The target is a DUF5615 domain-containing protein: MRLLADENFPKPTVDLLRASGHDVLWARTDSRGWRDALLLELAESEGRIMLTLDKDFWQISVQRRIPLQRSGVVLFRHHPATPENLEKLVRTFAAAGKEWTGHISIVTAGAIQMLSSRKL

The starting nanobody, numbered sequentially along its chain like the target: EVQLVESGGGLVQPGGSLRLSCAASGFTFSKSLLSWVRQAPGKGLEWVATIKPDGTKKDYVDSVKGRFTISRDNAKKSLYLQMNSLRAEDTAVYYCAALTRDEGDPNYVKEYRGQGTLVTVSS

The two are predicted to dock like this:
């Protein structure tokens, strides 16, 4: 998969994805507010799935009805949000075999929830 | 040294027009995703518009669609925002922003931003 990870992703999770053969672009940004739209546009432009830990980023994507024709958004949620726990979620994501393009999705320990961007 | 310098802000009456400019240097402008973002007094940052590196796709926040036009001139390393039918709620500091691949490590993207230009829409 072609992926775009936000700056909050733990290095071991990015390393895991790259070691599994995924093309991972990694953001180095210092501001969270307005950068979300820039990262979403980059993901759409390059045909990438956006990976985020930020609930606000995911909610903004849903509320703005952003068209995801070549991209998708995946929120990873775990409590506690340790690197080890996030690695488990990333393994689940990578193994799921789902079509993430066109969806705004959430991955938790117990579930994968996918919302089509066209139903927004 | 990366620089993004906004200009063209000022005081304008409702229904008026302004054209914002952003002069860029120190990075590969023609390969960068460019955006305008704004911050109204006492508010958080709001994304306004984005334009692809080659200019083929432009996207806008709903509140400015049909009134604002983003454009770029890669030869002049300049980004523009034409703002028409301005409203009081468009009052904000407007920032030029760029996302581009890190030249030292193409697996990373870097963000660059300017200092902003103030637009005040008041009767």
């Amino acid at each position: 998969m072609r992926l775009l990870a936000d700056e909050n992703f733990p290095k071991p999770t990015v390393d895991l994805l790259r070691a599994s053969g995924h093309d991972v672009l990694w953001a180095r940004t210092d501001s969270r507010g307005w950068r979300d739209a820039l990262l979403l546009e980059l993901a759409e432009s390059e045909g990438r799935i956006m990976l985020t830990l930020d609930k606000d980023f995911w909610q903004i994507s849903v509320q703005r009805r952003i068209p995801l024709q070549r991209s998708g958004v995946v929120l990873f949620r775990h409590h506690p949000a340790t690197p080890e726990n996030l690695e488990k979620l990333v393994r689940t994501f990578a193994a799921a075999g789902k079509e993430w393009t066109g969806h705004i999705s959430i991955v938790t320990a117990g579930a994968i929830q996918m919302l089509s961007s066209r139903k927004l | 040294e990366v620089q993004l310098v906004e200009s063209g802000g000022g005081l304008v009456q409702p229904g008026g027009s302004l054209r914002l400019s952003c002069a860029a240097s120190g990075f590969t402008f023609s390969k960068s995703l460019l955006s305008w973002v704004r911050q109204a007094p006492g508010k958080g940052l709001e994304w306004v518009a984005t334009i692809k590196p080659d200019g083929t796709k432009k996207d806008y926040v709903d509140s400015v669609k049909g009134r604002f036009t983003i454009s770029r001139d890669n030869a002049k390393k300049s980004l523009y925002l034409q703002m028409n039918s301005l409203r009081a709620e468009d009052t904000a500091v407007y920032y030029c922003a760029a996302l581009t691949r890190d030249e030292g490590d193409p697996n990373y993207v870097k963000e660059y931003r300017g200092q902003g230009t103030l637009v005040t829409v008041s009767s």

Every structure and binding effect described here is computed, and none is measured.

## V109F

With V109F, the nanobody falls far behind the starting design in the prediction. Its Val109, in CDR3, rests against the target's Leu25, Ala27 and Leu42 and forms backbone hydrogen bonds with target Trp26 and Arg28. The mutant cannot be placed reliably, so its contacts are unknown, but an aromatic ring may be too bulky here. The starting sequence remains the working design.

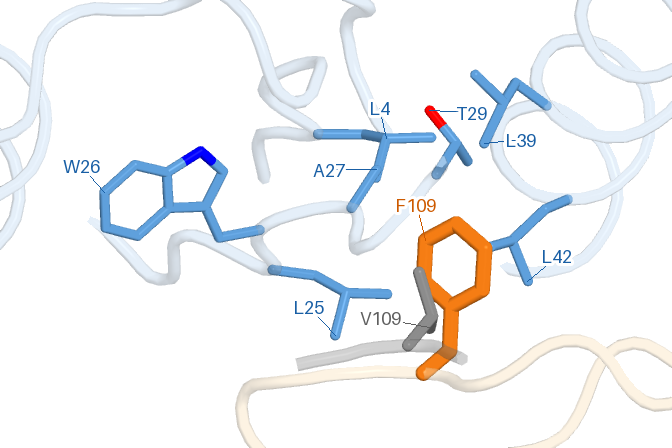
V109F, with the old side chain in gray, the new one in orange and target residues, including Leu25, Ala27 and Leu42, in blue. Only one of the repeated predictions is pictured each time, with dashes for its possible hydrogen bonds; the text counts only contacts that most of the models share.

## Y108L

Y108L comes out level with the working design. Like the tyrosine it replaces, leucine at this CDR3 position lies against target Trp26 and Arg28, although the neighboring binder Val109 loses touch with target Ala27. The aromatic ring appears dispensable, but the substitution is not adopted.

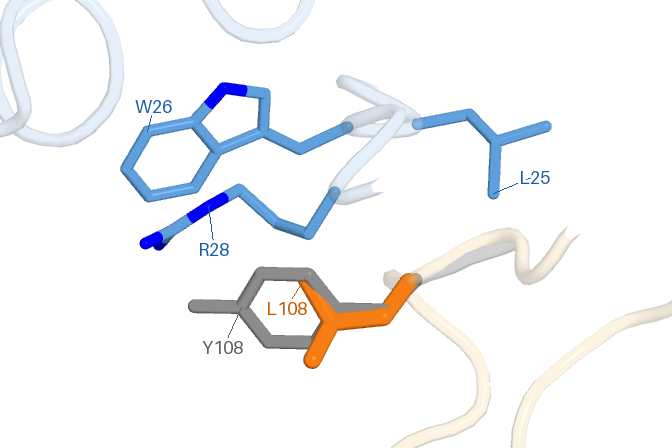
Y108L beside target Leu25, Trp26 and Arg28.

## N107E+Y108W

The double mutant N107E+Y108W underperforms in silico and is set aside. In the working design, CDR3 Asn107 uses its backbone to hydrogen-bond with target Arg18 and Trp26, while binder Tyr108 contacts target Trp26 and Arg28. The model gives no dependable geometry for the mutant, and the loss cannot be assigned to either substitution alone.

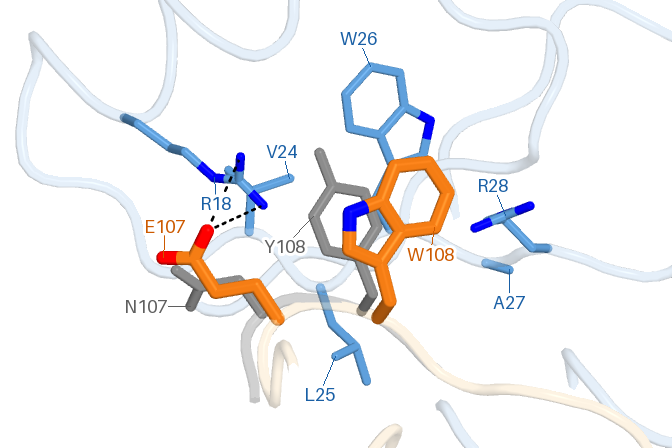
N107E+Y108W near target Arg18, Trp26 and Arg28.

## V109D

V109D is far less likely to bind than the working design, by the model, and valine stays. No trustworthy binding mode emerges for this mutant. A plausible cause is that aspartate brings a charge to the spot where valine meets the nonpolar target residues Leu25, Ala27 and Leu42, and burying an unpaired carboxylate is costly.

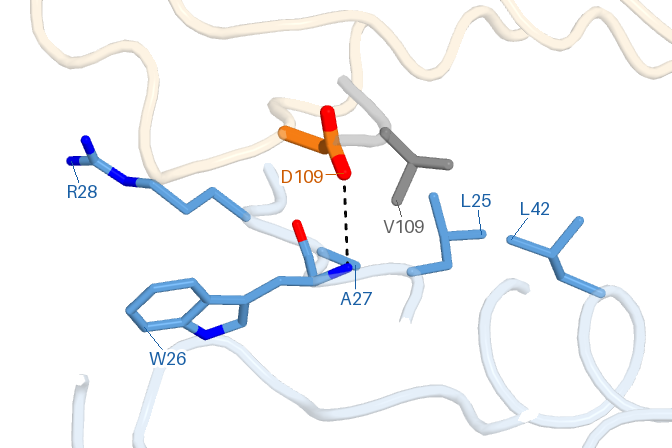
V109D with target Leu25, Ala27 and Leu42.

## T50L+K52W

T50L+K52W outperforms the working design in silico and takes its place. Both positions are in CDR2, facing a target helix. Leu50 keeps threonine's contact with target Glu41. Where Lys52 meets only target Ser45, Trp52 spreads across Glu41, Glu44 and Ser45 and hydrogen-bonds to Glu41. Binder Lys57 also gains a salt bridge to that glutamate. Broader coverage of the helix probably helps, though neither substitution is tested alone.

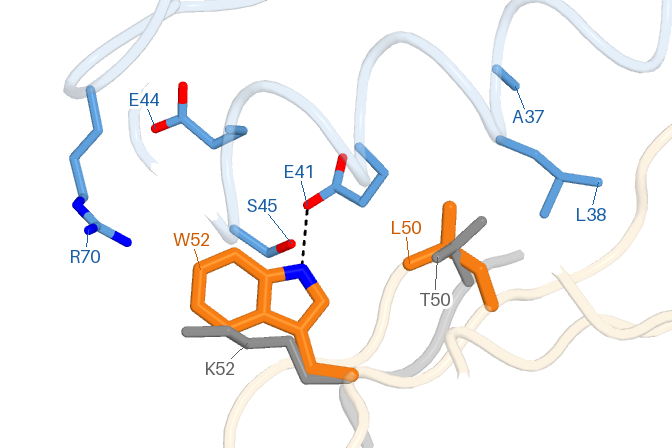
T50L+K52W against target Leu38, Glu41, Glu44 and Ser45.

## K57H

K57H makes no appreciable difference to the prediction, so lysine is retained. Histidine at this CDR2 position only grazes target Glu41, giving up lysine's salt bridge, and binder Trp52 no longer presses against that glutamate. The even result suggests that the lysine salt bridge contributes little on its own.

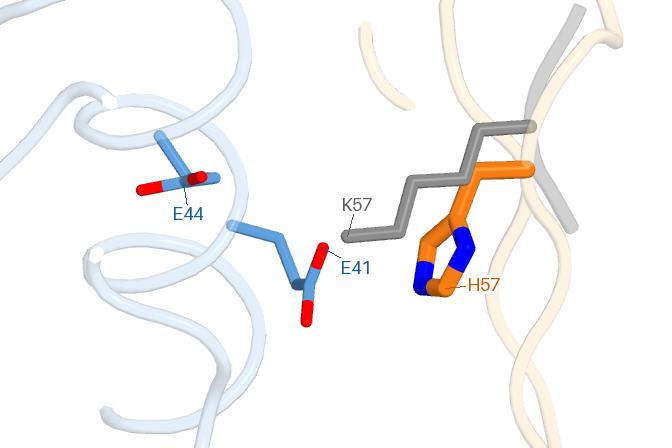
K57H near target Glu41 and Glu44.

## V109W

V109W underperforms the working design by a wide margin in silico and is dropped. Valine fits against target Leu25, Ala27 and Leu42, whereas the tryptophan mutant has no reliably modelled placement. Together with the phenylalanine result, this suggests that the site cannot take a large, rigid ring, perhaps because it would pry the paired backbones apart.

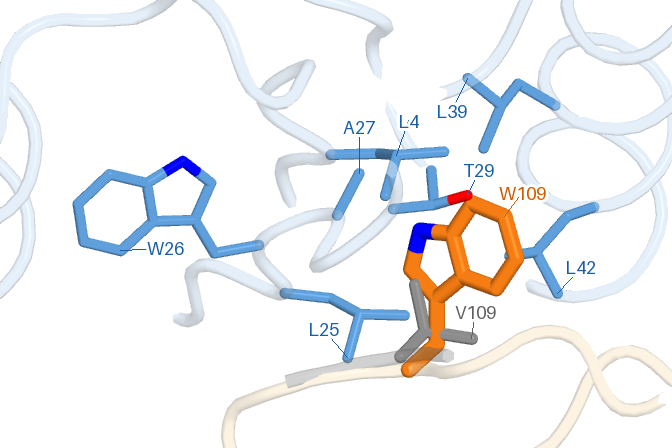
V109W among target Leu25, Ala27, Leu39 and Leu42.

## L33D

L33D comes out behind in the prediction. Leu33, in CDR1, lies against Leu38, Glu41 and Leu42 on the target helix. Aspartate keeps only Leu42 of these and adds a hydrogen bond to target Ser45. Elsewhere, binder Asp102 gains a salt bridge with target Arg28, and binder Trp52 loses its packing against Glu41. The new polar contacts apparently do not repay the loss of nonpolar contact and an extra negative charge beside an acidic helix. Leucine stays.

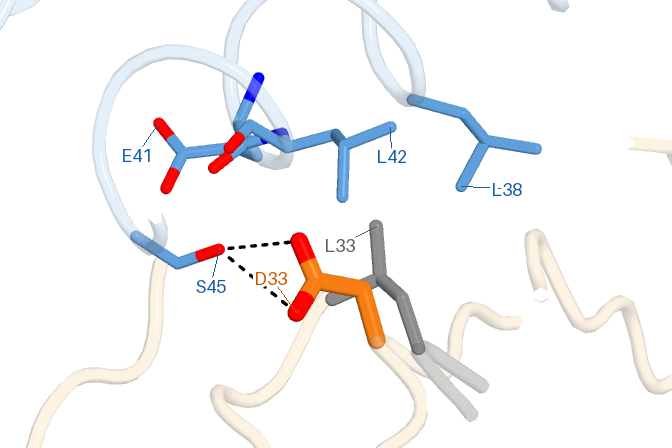
L33D facing target Leu38, Glu41, Leu42 and Ser45.

## L50E

By the model, L50E is less likely to bind than the working design, and it is not kept. Glutamate at this CDR2 position still touches target Glu41, as leucine does, but now puts two negative charges close together. Binder Trp52 also loses its packing against Glu41. A new salt bridge from Glu50 to target Arg64 seems insufficient to offset the likely repulsion.

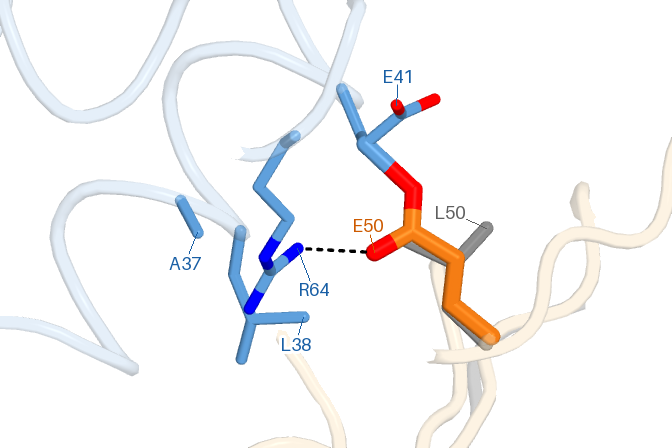
L50E with target Leu38, Glu41 and Arg64.

## K57R

K57R comes out ahead in the prediction and joins the working design. Arginine preserves the CDR2 salt bridge to target Glu41 and also lies against that residue and target Pro67, although binder Trp52 gives up its packing against Glu41. Since histidine loses the salt bridge without penalty, the gain may come from the closer fit of the longer side chain more than from charge alone.

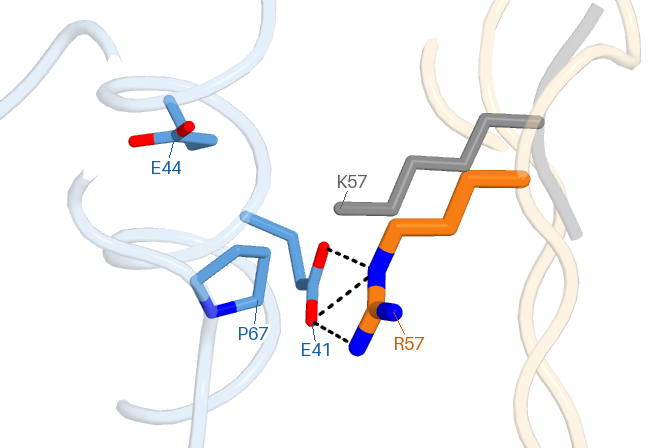
K57R beside target Glu41, Glu44 and Pro67.

## V109L

V109L performs on a par with the working design in silico and is not carried forward. Leucine keeps the backbone hydrogen bonds to target Trp26 and Arg28 and the contacts with Leu25 and Leu42, but not Ala27. Some contacts elsewhere lapse, including binder Ser35 with target Leu38 and binder Trp47 with target Arg64. The site appears to tolerate a slightly larger aliphatic side chain.

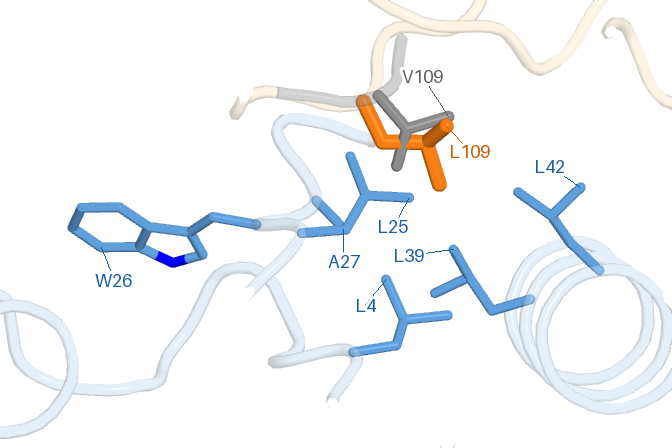
V109L among target Leu25, Ala27 and Leu42.

## V109I

V109I is more likely to bind, by the model, and becomes the working design. Isoleucine has the same partners as leucine: target Leu25 and Leu42 for its side chain, and Trp26 and Arg28 for its backbone. Valine's contact with target Ala27 is lost, as is that of binder Ala97 with target Trp34, so the contacts do not explain the gain. Possibly isoleucine adds nonpolar bulk while keeping valine's beta branch, which favors an extended backbone.

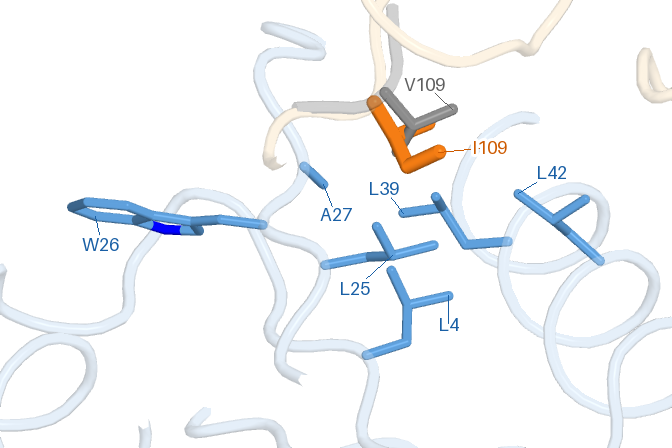
V109I with target Leu25, Trp26, Ala27 and Leu42.

## Y108I

Y108I outperforms the working design in silico and is adopted. Isoleucine keeps tyrosine's contact with target Arg28 and loses the one with Trp26, while the adjacent binder Ile109 now reaches target Ala27. Beta branching may again help CDR3 settle along the target strand. That would fit the neutral result for leucine here, although leucine is tested in an earlier background.

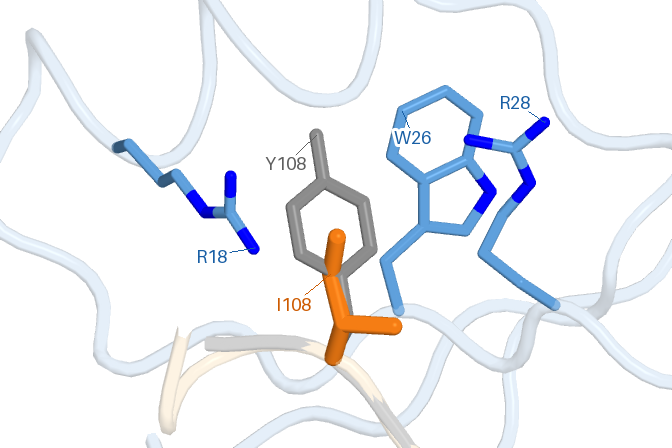
Y108I near target Arg18, Trp26 and Arg28.

## L33N

The prediction puts L33N behind the working design, so leucine remains. Like aspartate, asparagine touches target Leu42 and hydrogen-bonds to Ser45 while losing leucine's contacts with Leu38 and Glu41. Because a neutral side chain also fares worse, charge alone is unlikely to explain the aspartate result. Lost nonpolar contact between CDR1 and the helix fits both.

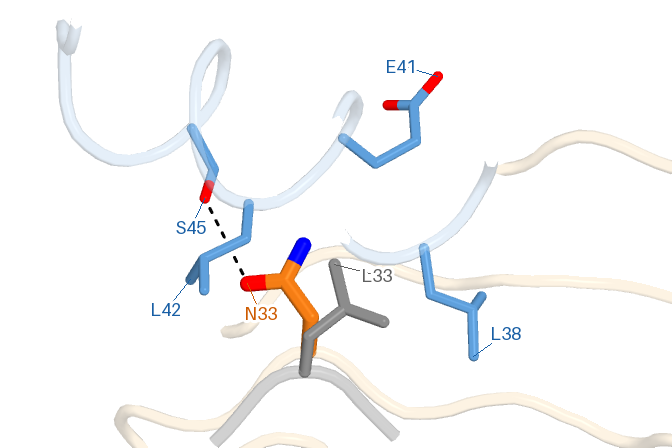
L33N facing target Leu38, Glu41, Leu42 and Ser45.

## L99M

L99M leaves the prediction essentially unchanged and is not taken up. Leu99, in CDR3, sits against target Leu38 and Leu39, and methionine reaches Leu42 as well. Either side chain seems to suit this hydrophobic patch, and the extra contact brings no evident benefit.

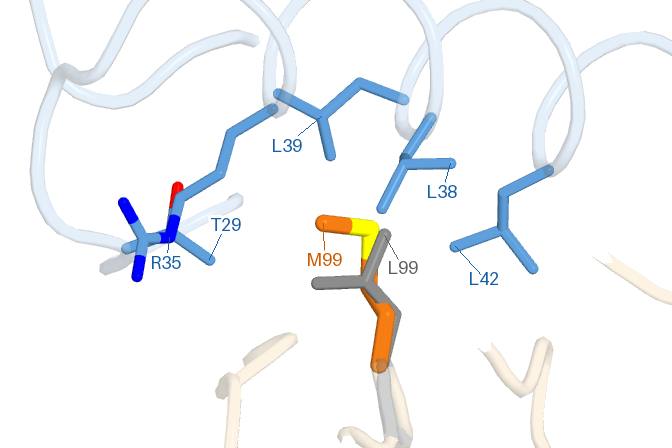
L99M against target Leu38, Leu39 and Leu42.

## W52R+R101L

W52R+R101L comes out far behind in the prediction and is discarded. In CDR2, Arg52 forms a salt bridge with target Glu41 and still touches Ser45, but lacks tryptophan's contact with Glu44. In CDR3, Leu101 only brushes target Leu25 and loses arginine's salt bridge to Glu46, though it also removes a like-charge pairing with target Arg48. Either substitution, or both, could account for the drop.

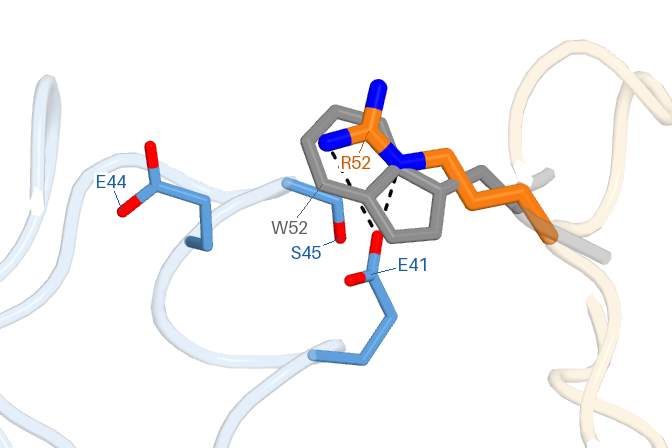
W52R from the double mutant, with target Glu41, Glu44 and Ser45.

## Final design and target preferences

The best design carries T50L+K52W+K57R+Y108I+V109I. It comes out far ahead of the starting nanobody in the prediction, with a confidently modelled interface.

Its sequence is: EVQLVESGGGLVQPGGSLRLSCAASGFTFSKSLLSWVRQAPGKGLEWVALIWPDGTRKDYVDSVKGRFTISRDNAKKSLYLQMNSLRAEDTAVYYCAALTRDEGDPNIIKEYRGQGTLVTVSS

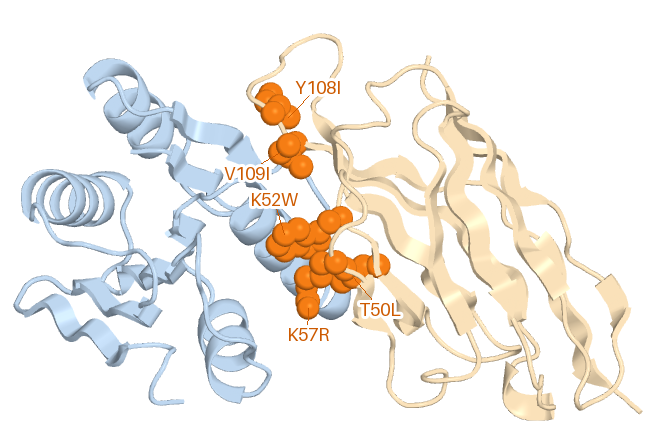
The final complex, with the target in pale blue, the binder in pale orange and the side chains that differ from the start as orange spheres.

The predictions favor a binder that pairs CDR3 with the target strand around Leu25 to Ala27 and covers the helix face from Leu38 to Ser45. Binder position 109 links the two and prefers a medium-sized aliphatic side chain, with isoleucine the best of those tried. Isoleucine is also favored at binder position 108. The target's helical leucines are well matched by leucine at binder position 33 and by leucine or methionine at 99. Around target Glu41, the model prefers binder Leu50 and Trp52 as a pair, together with Arg57.

The predictions argue against aromatic rings or aspartate at binder position 109, small polar residues at 33 and a negative charge at 50. They also disfavor N107E+Y108W and W52R+R101L, so keeping binder Asn107, Trp52 and Arg101 is the cautious choice. In these models, a new hydrogen bond or salt bridge is a poor trade for a well-fitted hydrophobic side chain against the target helix.